Nanobody changes at the surface of a Rhabditomorpha PDZ protein

The starting design was a nanobody modelled against a PDZ domain-containing protein from Rhabditomorpha, with all three of its CDR loops on the target. Structures and binding changes here are a model's predictions, not observations.

Target sequence: MERVTVRMARSDRRTPWGFGVTEAPDGAVLIVNVIGGSLADRAGLRNGDVVDKLEDLDNLDINAVDRLLVTAHEKIELIVTRFVLTGNGKKWQKLPRKP

Starting nanobody: DVQLVESGGGVVQPGGSLRLSCVASGYSILALFVGWYRQAPGKEREKVAHIITPDRINYADSAKGRFTISRDESKNTVYLQMNSLRPEDTAAYYCRAFNRLTLQYYWGQGTLVTVSS

Here is the predicted structure of the unmutated complex.
């Protein structure tokens, strides 16, 4: 697993970031529904990322994440934990991606 | 599909130790949020321990200081080391996986732990 810093900016607060969030076990917040070509996609956000920090705040539940995203203006920064395949071990081969 | 197989249960005396194993197939355990649950006779299933990320491990209050959850990527296995066992720890222990990409939950069939003199 690795930690990834994701930054995105928009010129108009009405422009959607292009991702959603959902709750996971123990109140963890997951990134879902990253729209291809969106600000989120181009900034490197990926489905299944675990939100560790948003706007330098940690220990966020889904309600806190939602509030921060609603109040965000022109830019946001996330730190997420992402699963990545490691070189010499087993490969991730059966993870379904959307067709 | 994710398949989970628990092992390592048995009968131990109070103060004893056991290590439970949960072997996953179908996905890497790094793509899964894995946890241990238990259910004593006549009680609801309850969380024991979860690994969300390497830095985010959560224990139930009843497990803190006695139980340790860990994983071995090379064996695609999650462990529960249980020390200082008490009769109140007697339960069926279940491994559960949550696939963070498909949002699906999977349960193992369980392994029985009995703590008695």
């Amino acid at each position: 697993m690795e930690r990834v810093t994701v930054r995105m900016a928009r010129s108009d607060r009405r422009t959607p970031w292009g991702f959603g969030v959902t709750e996971a076990p123990d109140g963890a917040v997951l990134i879902v529904n990253v729209i291809g070509g969106s600000l989120a996609d181009r900034a490197g956000l990926r489905n299944g990322d675990v939100v560790d920090k948003l706007e330098d705040l940690d220990n966020l539940d889904i309600n806190a994440v939602d509030r921060l995203l609603v109040t965000a203006h022109e830019k946001i920064e996330l730190i997420v934990t992402r699963f990545v395949l490691t070189g010499n071990g087993k490969k991730w081969q059966k993870l379904p991606r959307k067709p | 599909d994710v398949q989970l197989v628990e092992s390592g249960g048995g009968v131990v005396q109070p103060g004893g130790s056991l290590r439970l194993s949960c072997v996953a197939s179908g996905y890497s355990i790094l793509a899964l949020f894995v946890g241990w649950y238990r259910q004593a006779p006549g009680k609801e299933r309850e969380k024991v321990a979860h690994i969300i990320t390497p830095d985010r491990i959560n224990y139930a209050d009843s497990a803190k200081g006695r139980f340790t959850i860990s994983r071995d990527e090379s064996k695609n296995t999650v462990y529960l080391q249980m020390n200082s066992l008490r009769p109140e720890d007697t339960a069926a222990y279940y491994c559960r996986a949550f696939n963070r990409l498909t949002l699906q939950y999977y349960w193992g069939q369980g392994t029985l732990v009995t703590v008695s003199s």

Residues are numbered sequentially along each chain, not by an antibody scheme. CDR1 reached from the target's P25 to F83 and W92, CDR2 ran from its D26 to T81 and M1, and CDR3 covered a largely nonpolar patch around its A24, L30 and V32. Framework K47 formed a salt bridge with target D26. Each step changed the parent sequence, meaning the best nanobody up to that point, and was compared with it.

The first step was I52Y/R100W. In CDR2, I52 had rested on target P25 and D26, while R100 in CDR3 lay against target L30, G48 and F83. Predicted affinity fell sharply, and the model could not place the variant reliably. Two bulky rings may have crowded the interface.

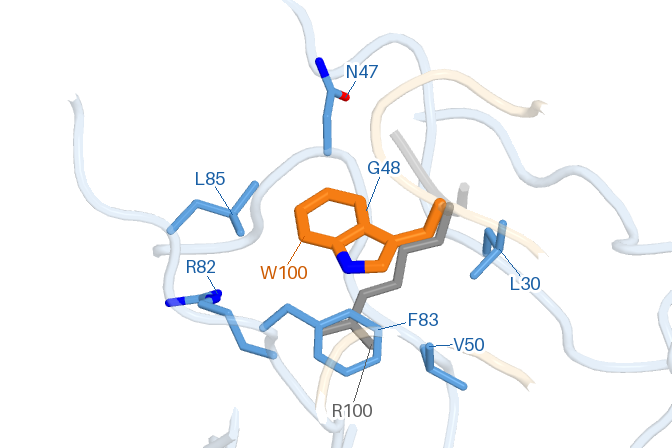
R100W near target L30, G48 and F83, with the old side chain gray, the new one orange and target residues blue. These views use one predicted model apiece and draw its polar contacts as dashes; the text goes by what most predictions agree on, which may be fewer bonds.

R56M/R100M replaced the same CDR3 arginine along with R56 in CDR2, which skimmed target A28, V50 and V51. The variant was far inferior by the score and had no dependable binding mode. Methionine keeps much of arginine's reach but none of its charge, which may have mattered at either site.

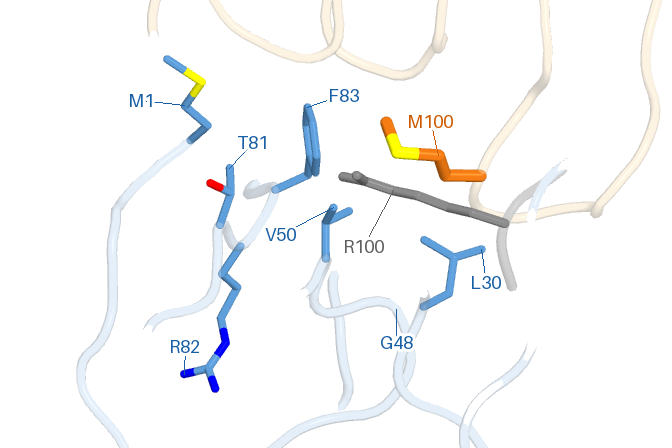
R100M beside target L30, G48 and F83.

Next came F33Y/N99F. F33 in CDR1 sat among target A24, P25, L30 and V50, and N99 in CDR3 grazed target L95. Predicted affinity dropped steeply, leaving the pose uncertain. A hydroxyl could be costly in that nonpolar patch, though the new ring at 99 could equally be responsible.

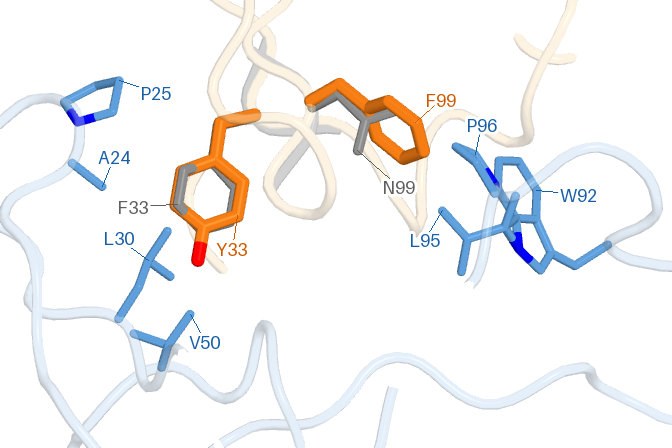
F33Y/N99F overlaid on the parent's pose, with target A24, P25, L30 and L95.

Y27Q/F33I changed two CDR1 aromatics: F33 again, and Y27, which lay on W92, L95 and P96 near the target's C terminus. This variant was far superior by the score and became the parent sequence. Q27 only brushed target L85 and W92, and I33 kept just P25. Elsewhere, binder K47 settled against target D26 and R100 gained a hydrogen bond to the backbone of target T81, while binder L30 lost its hold on F83. Smaller side chains may have let the nanobody seat better, but neither change was tested alone.

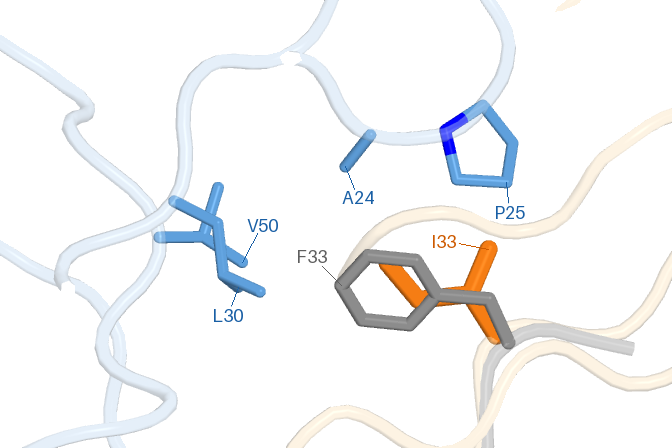
F33I with target A24, P25, L30 and V50.

In A31L/L101W, both original residues, one in CDR1 and one in CDR3, leaned on target F83. Predicted affinity fell a long way, and no trustworthy complex emerged. Enlarging two neighbors of the same ring probably left it too little room.

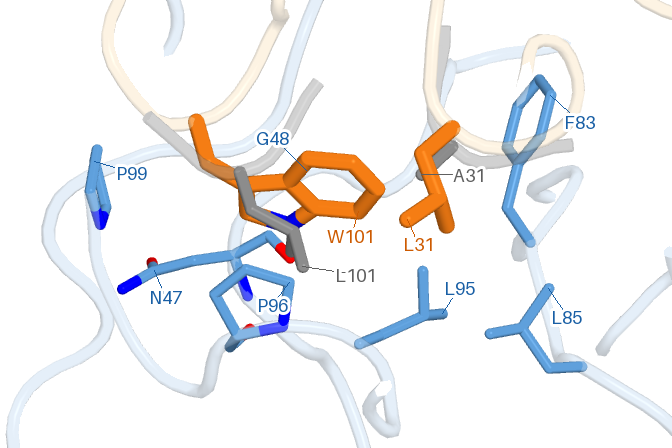
A31L/L101W around target N47, F83 and L85.

R100K changed only the arginine, which by then hydrogen-bonded to the backbone of target G48 and T81 and touched F83. Predicted affinity rose, and the change was carried forward. K100 lay against target L30 and F83 without those bonds. Binder H50 gained contact with target P25, and binder R56 left A28 to form a hydrogen bond to the V51 backbone and a salt bridge with D52. The slimmer lysine may have allowed this better fit in CDR2 while keeping a long, positive side chain.

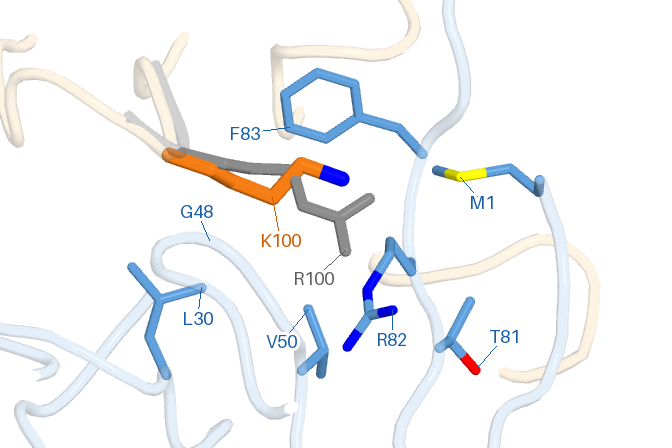
R100K among target L30, G48, T81 and F83.

L30Y/I52L followed. Binder L30 was at the fringe of target M1, F83 and V84, and I52 rested on target P25. By the score the result was much inferior, with its placement unresolved. Either tyrosine's bulk or leucine's different branching could have disturbed the fit.

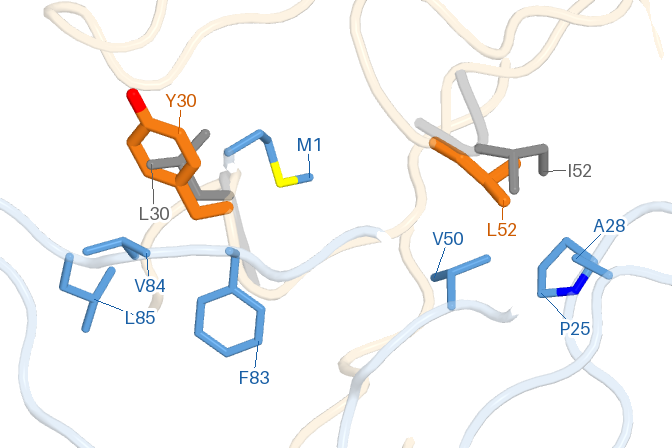
L30Y/I52L overlaid on the parent's pose, near target M1, P25 and F83.

P54G removed a CDR2 proline that touched target M1. Predicted affinity fell heavily, and the model lost a clear pose. Glycine offers no side chain to M1 and frees a backbone that proline restrains, so the loop probably lost both contact and shape.

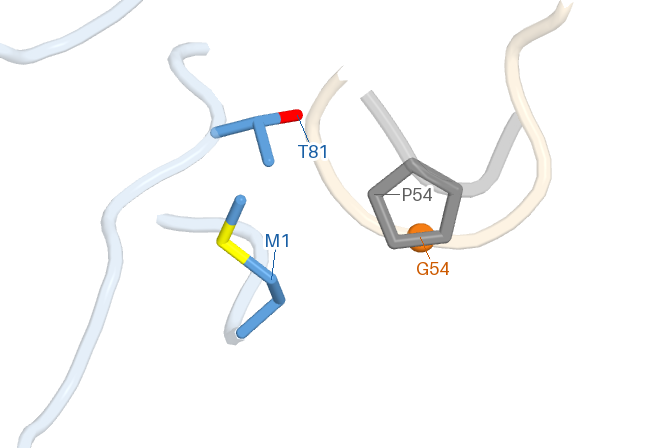
P54G overlaid on the parent's pose, beside target M1 and T81.

R56F/K100T replaced the arginine bonded to target V51 and D52 and the lysine lying on target L30 and F83. The pair proved far inferior by the score and could not be positioned with confidence. Phenylalanine cannot make the arginine's polar bonds, and threonine lacks lysine's reach; either loss might suffice.

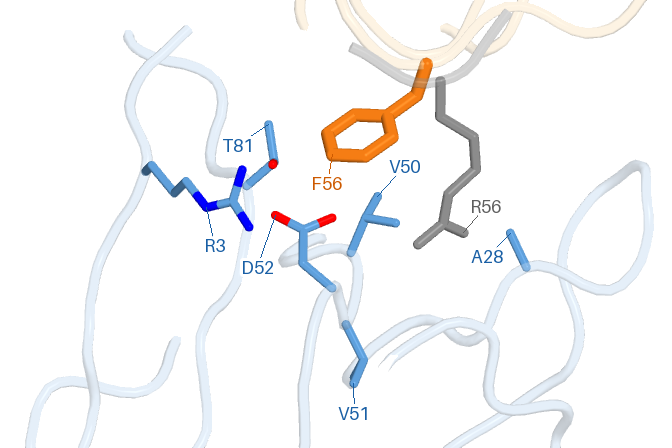
R56F overlaid on the parent's pose, with target V50, V51 and D52.

L30V/H50Y shortened the fringe leucine of CDR1 and replaced H50 in CDR2, which touched target P25 and hydrogen-bonded to D26. A large fall in predicted affinity followed, with no settled pose. Tyrosine may have been too long to preserve the bond, although valine's share is unknown.

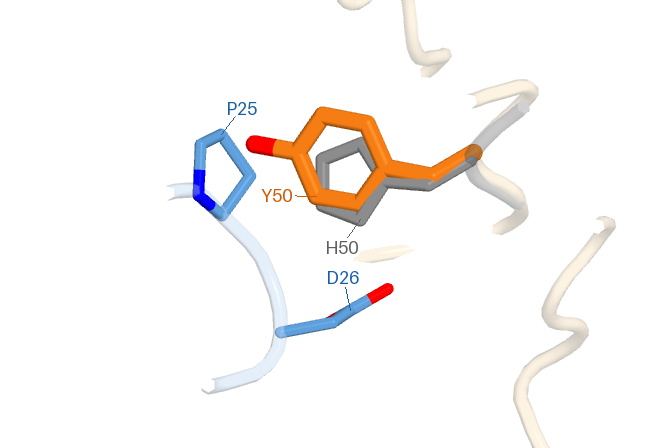
H50Y overlaid on the parent's pose, next to target P25 and D26.

Y105F took the hydroxyl off a CDR3 tyrosine that was now only lightly touching target P25. The variant was far inferior by the score, and its binding mode was uncertain. So slight a contact does not explain the loss.

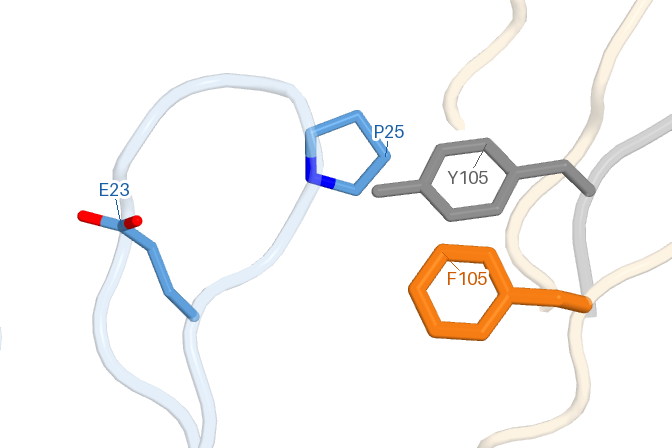
Y105F near target E23 and P25.

G26Y/R56K changed a CDR1 glycine that grazed target W92 and Q93, together with the arginine holding V51 and D52. Predicted affinity fell sharply, and the complex was poorly defined. Lysine keeps the charge but may not bridge both partners as arginine's broad tip can. The loop may also have needed glycine's flexibility.

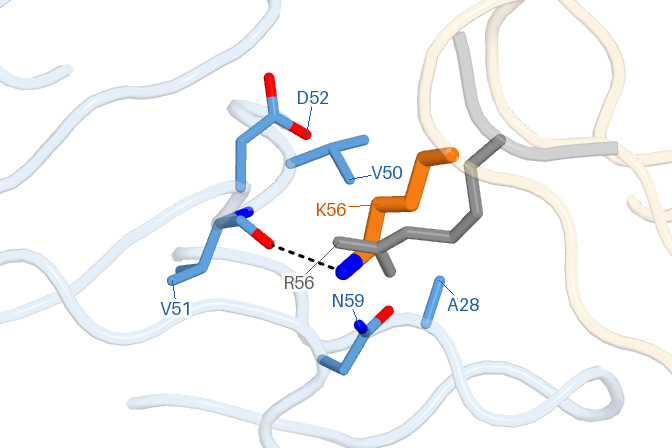
R56K beside target V51 and D52.

K100S/L101F altered adjacent CDR3 residues, the lysine on target L30 and F83 and the leucine on N47 and F83. It scored as far inferior, without a reliable pose. Serine could have left a gap beside F83, or phenylalanine could have crowded it.

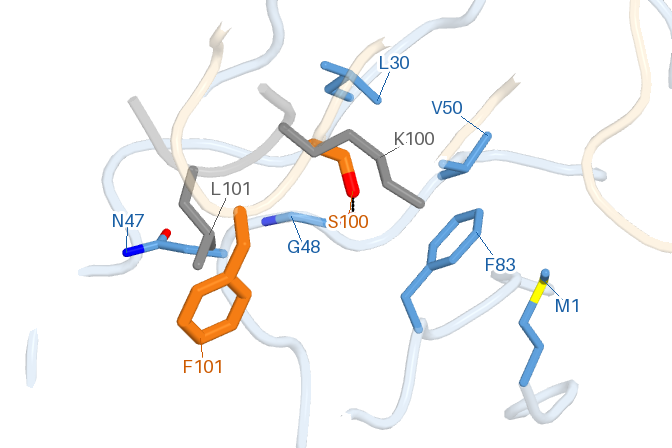
K100S/L101F with target L30, N47 and F83.

H50N/N58G changed two CDR2 residues that each touched and hydrogen-bonded to target D26, with H50 also reaching P25. Predicted affinity rose, making this the new parent sequence. N50 kept the bond and close contact with D26, whereas G58 scarcely met it. One compact donor may have suited the aspartate better than a more crowded pair, though the credit cannot be divided.

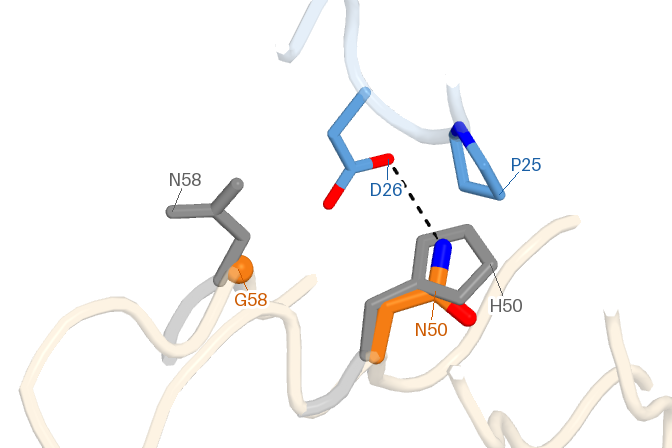
H50N/N58G at target P25 and D26.

I33M/I52W replaced the two isoleucines on target P25, of which I52 also touched D26. The variant was inferior by a wide margin in the score and had no convincing placement. Longer or larger side chains may not fit around this proline.

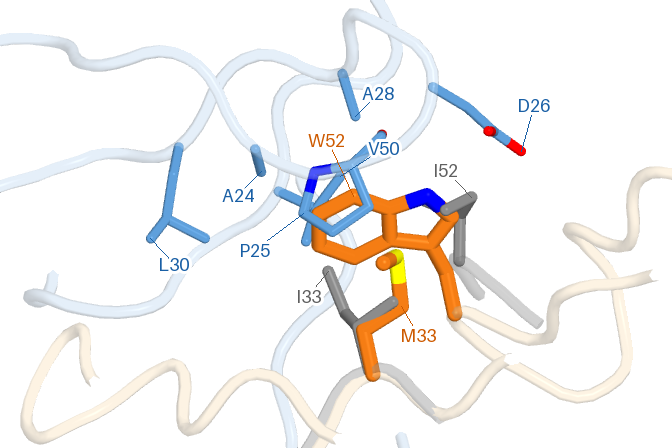
I33M/I52W overlaid on the parent's pose, around target P25 and D26.

R96L changed an arginine at the base of CDR3 that just reached target P25. Predicted affinity fell greatly. L96 made no consistent target contact, and binder L101 lost its contact with target N47. The arginine may have supported the loop's shape, since its own contact seems too small to explain the fall.

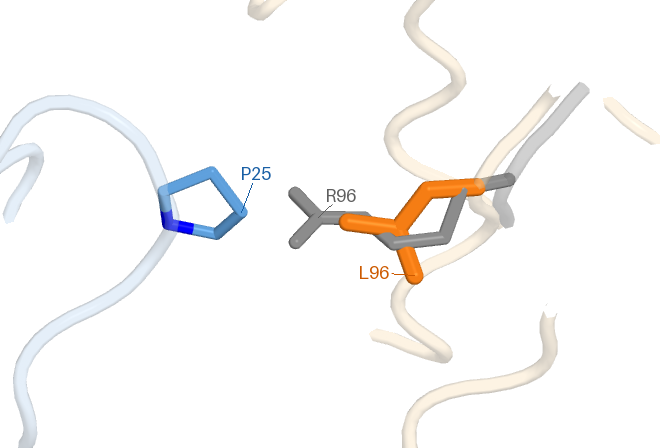
R96L near target P25.

In T53L/D55E, the CDR2 threonine had rested on target V50 and T81, and the aspartate formed a salt bridge with target R3. The score made the variant far inferior, and its pose was doubtful. Charge was preserved, so the extra length at either position may have upset the spacing.

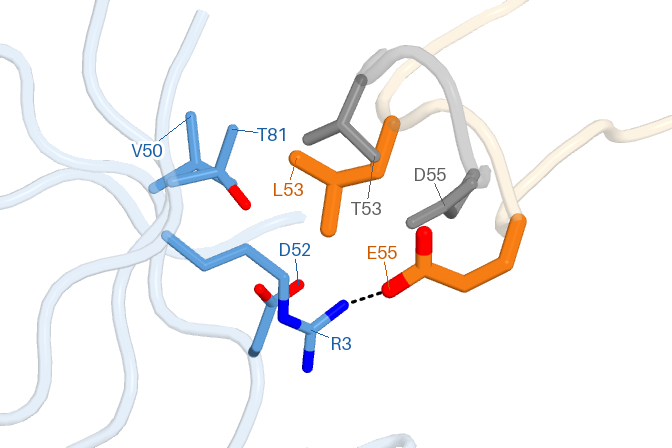
T53L/D55E with target R3, V50 and T81.

N50G removed the asparagine side chain that touched and hydrogen-bonded to target D26. Predicted affinity dropped steeply, and the model found no dependable arrangement. With position 58 already glycine, this probably took away CDR2's remaining hydrogen bond to D26.

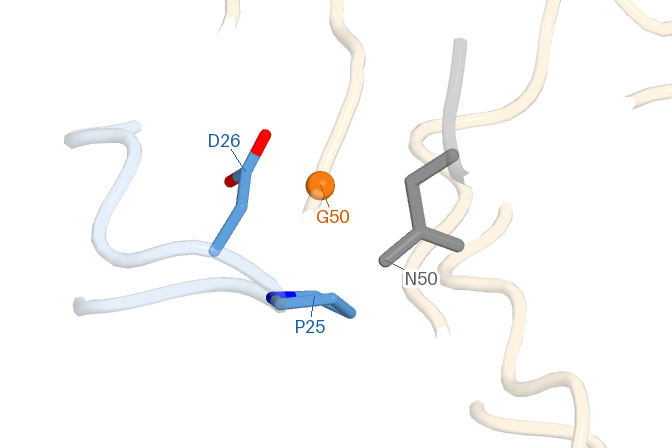
N50G beside target P25 and D26.

The best design overall carried Y27Q/F33I/H50N/N58G/R100K. It was far superior to the start by the score, and its interface was predicted with confidence.

Final nanobody: DVQLVESGGGVVQPGGSLRLSCVASGQSILALIVGWYRQAPGKEREKVANIITPDRIGYADSAKGRFTISRDESKNTVYLQMNSLRPEDTAAYYCRAFNKLTLQYYWGQGTLVTVSS

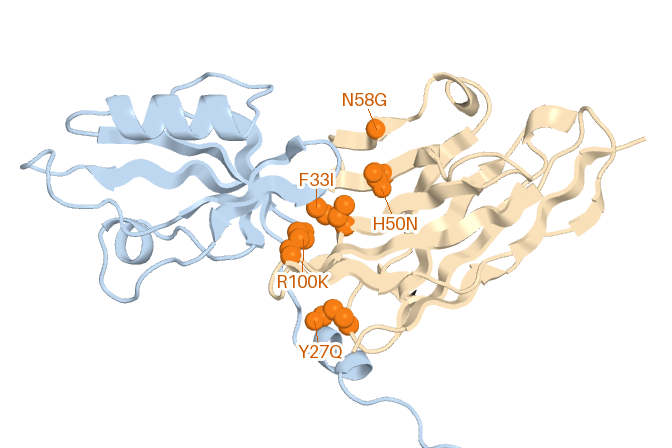
The whole final complex, with the target pale blue, the nanobody pale orange and side chains that differ from the start as orange spheres.

For this target, the predictions favored a compact hydrogen-bond donor at binder position 50, alongside K47, to hold target D26. They favored modest nonpolar side chains, I33 and I52, around target P25, with binder F98 and L103 covering the neighboring patch. Target F83 was best met by A31, L101 and a lysine at 100, which outscored arginine. In CDR2, the favored design paired D55 with target R3 and R56 with target D52, and kept T53 on target V50 and T81 and P54 on M1.

The predictions argued against added bulk around target P25 and F83 and against replacing binder R56, although that evidence came from paired changes. Single changes warned more directly against glycine at 50 or 54, and against treating binder R96 and Y105 as expendable because they hardly touched the target.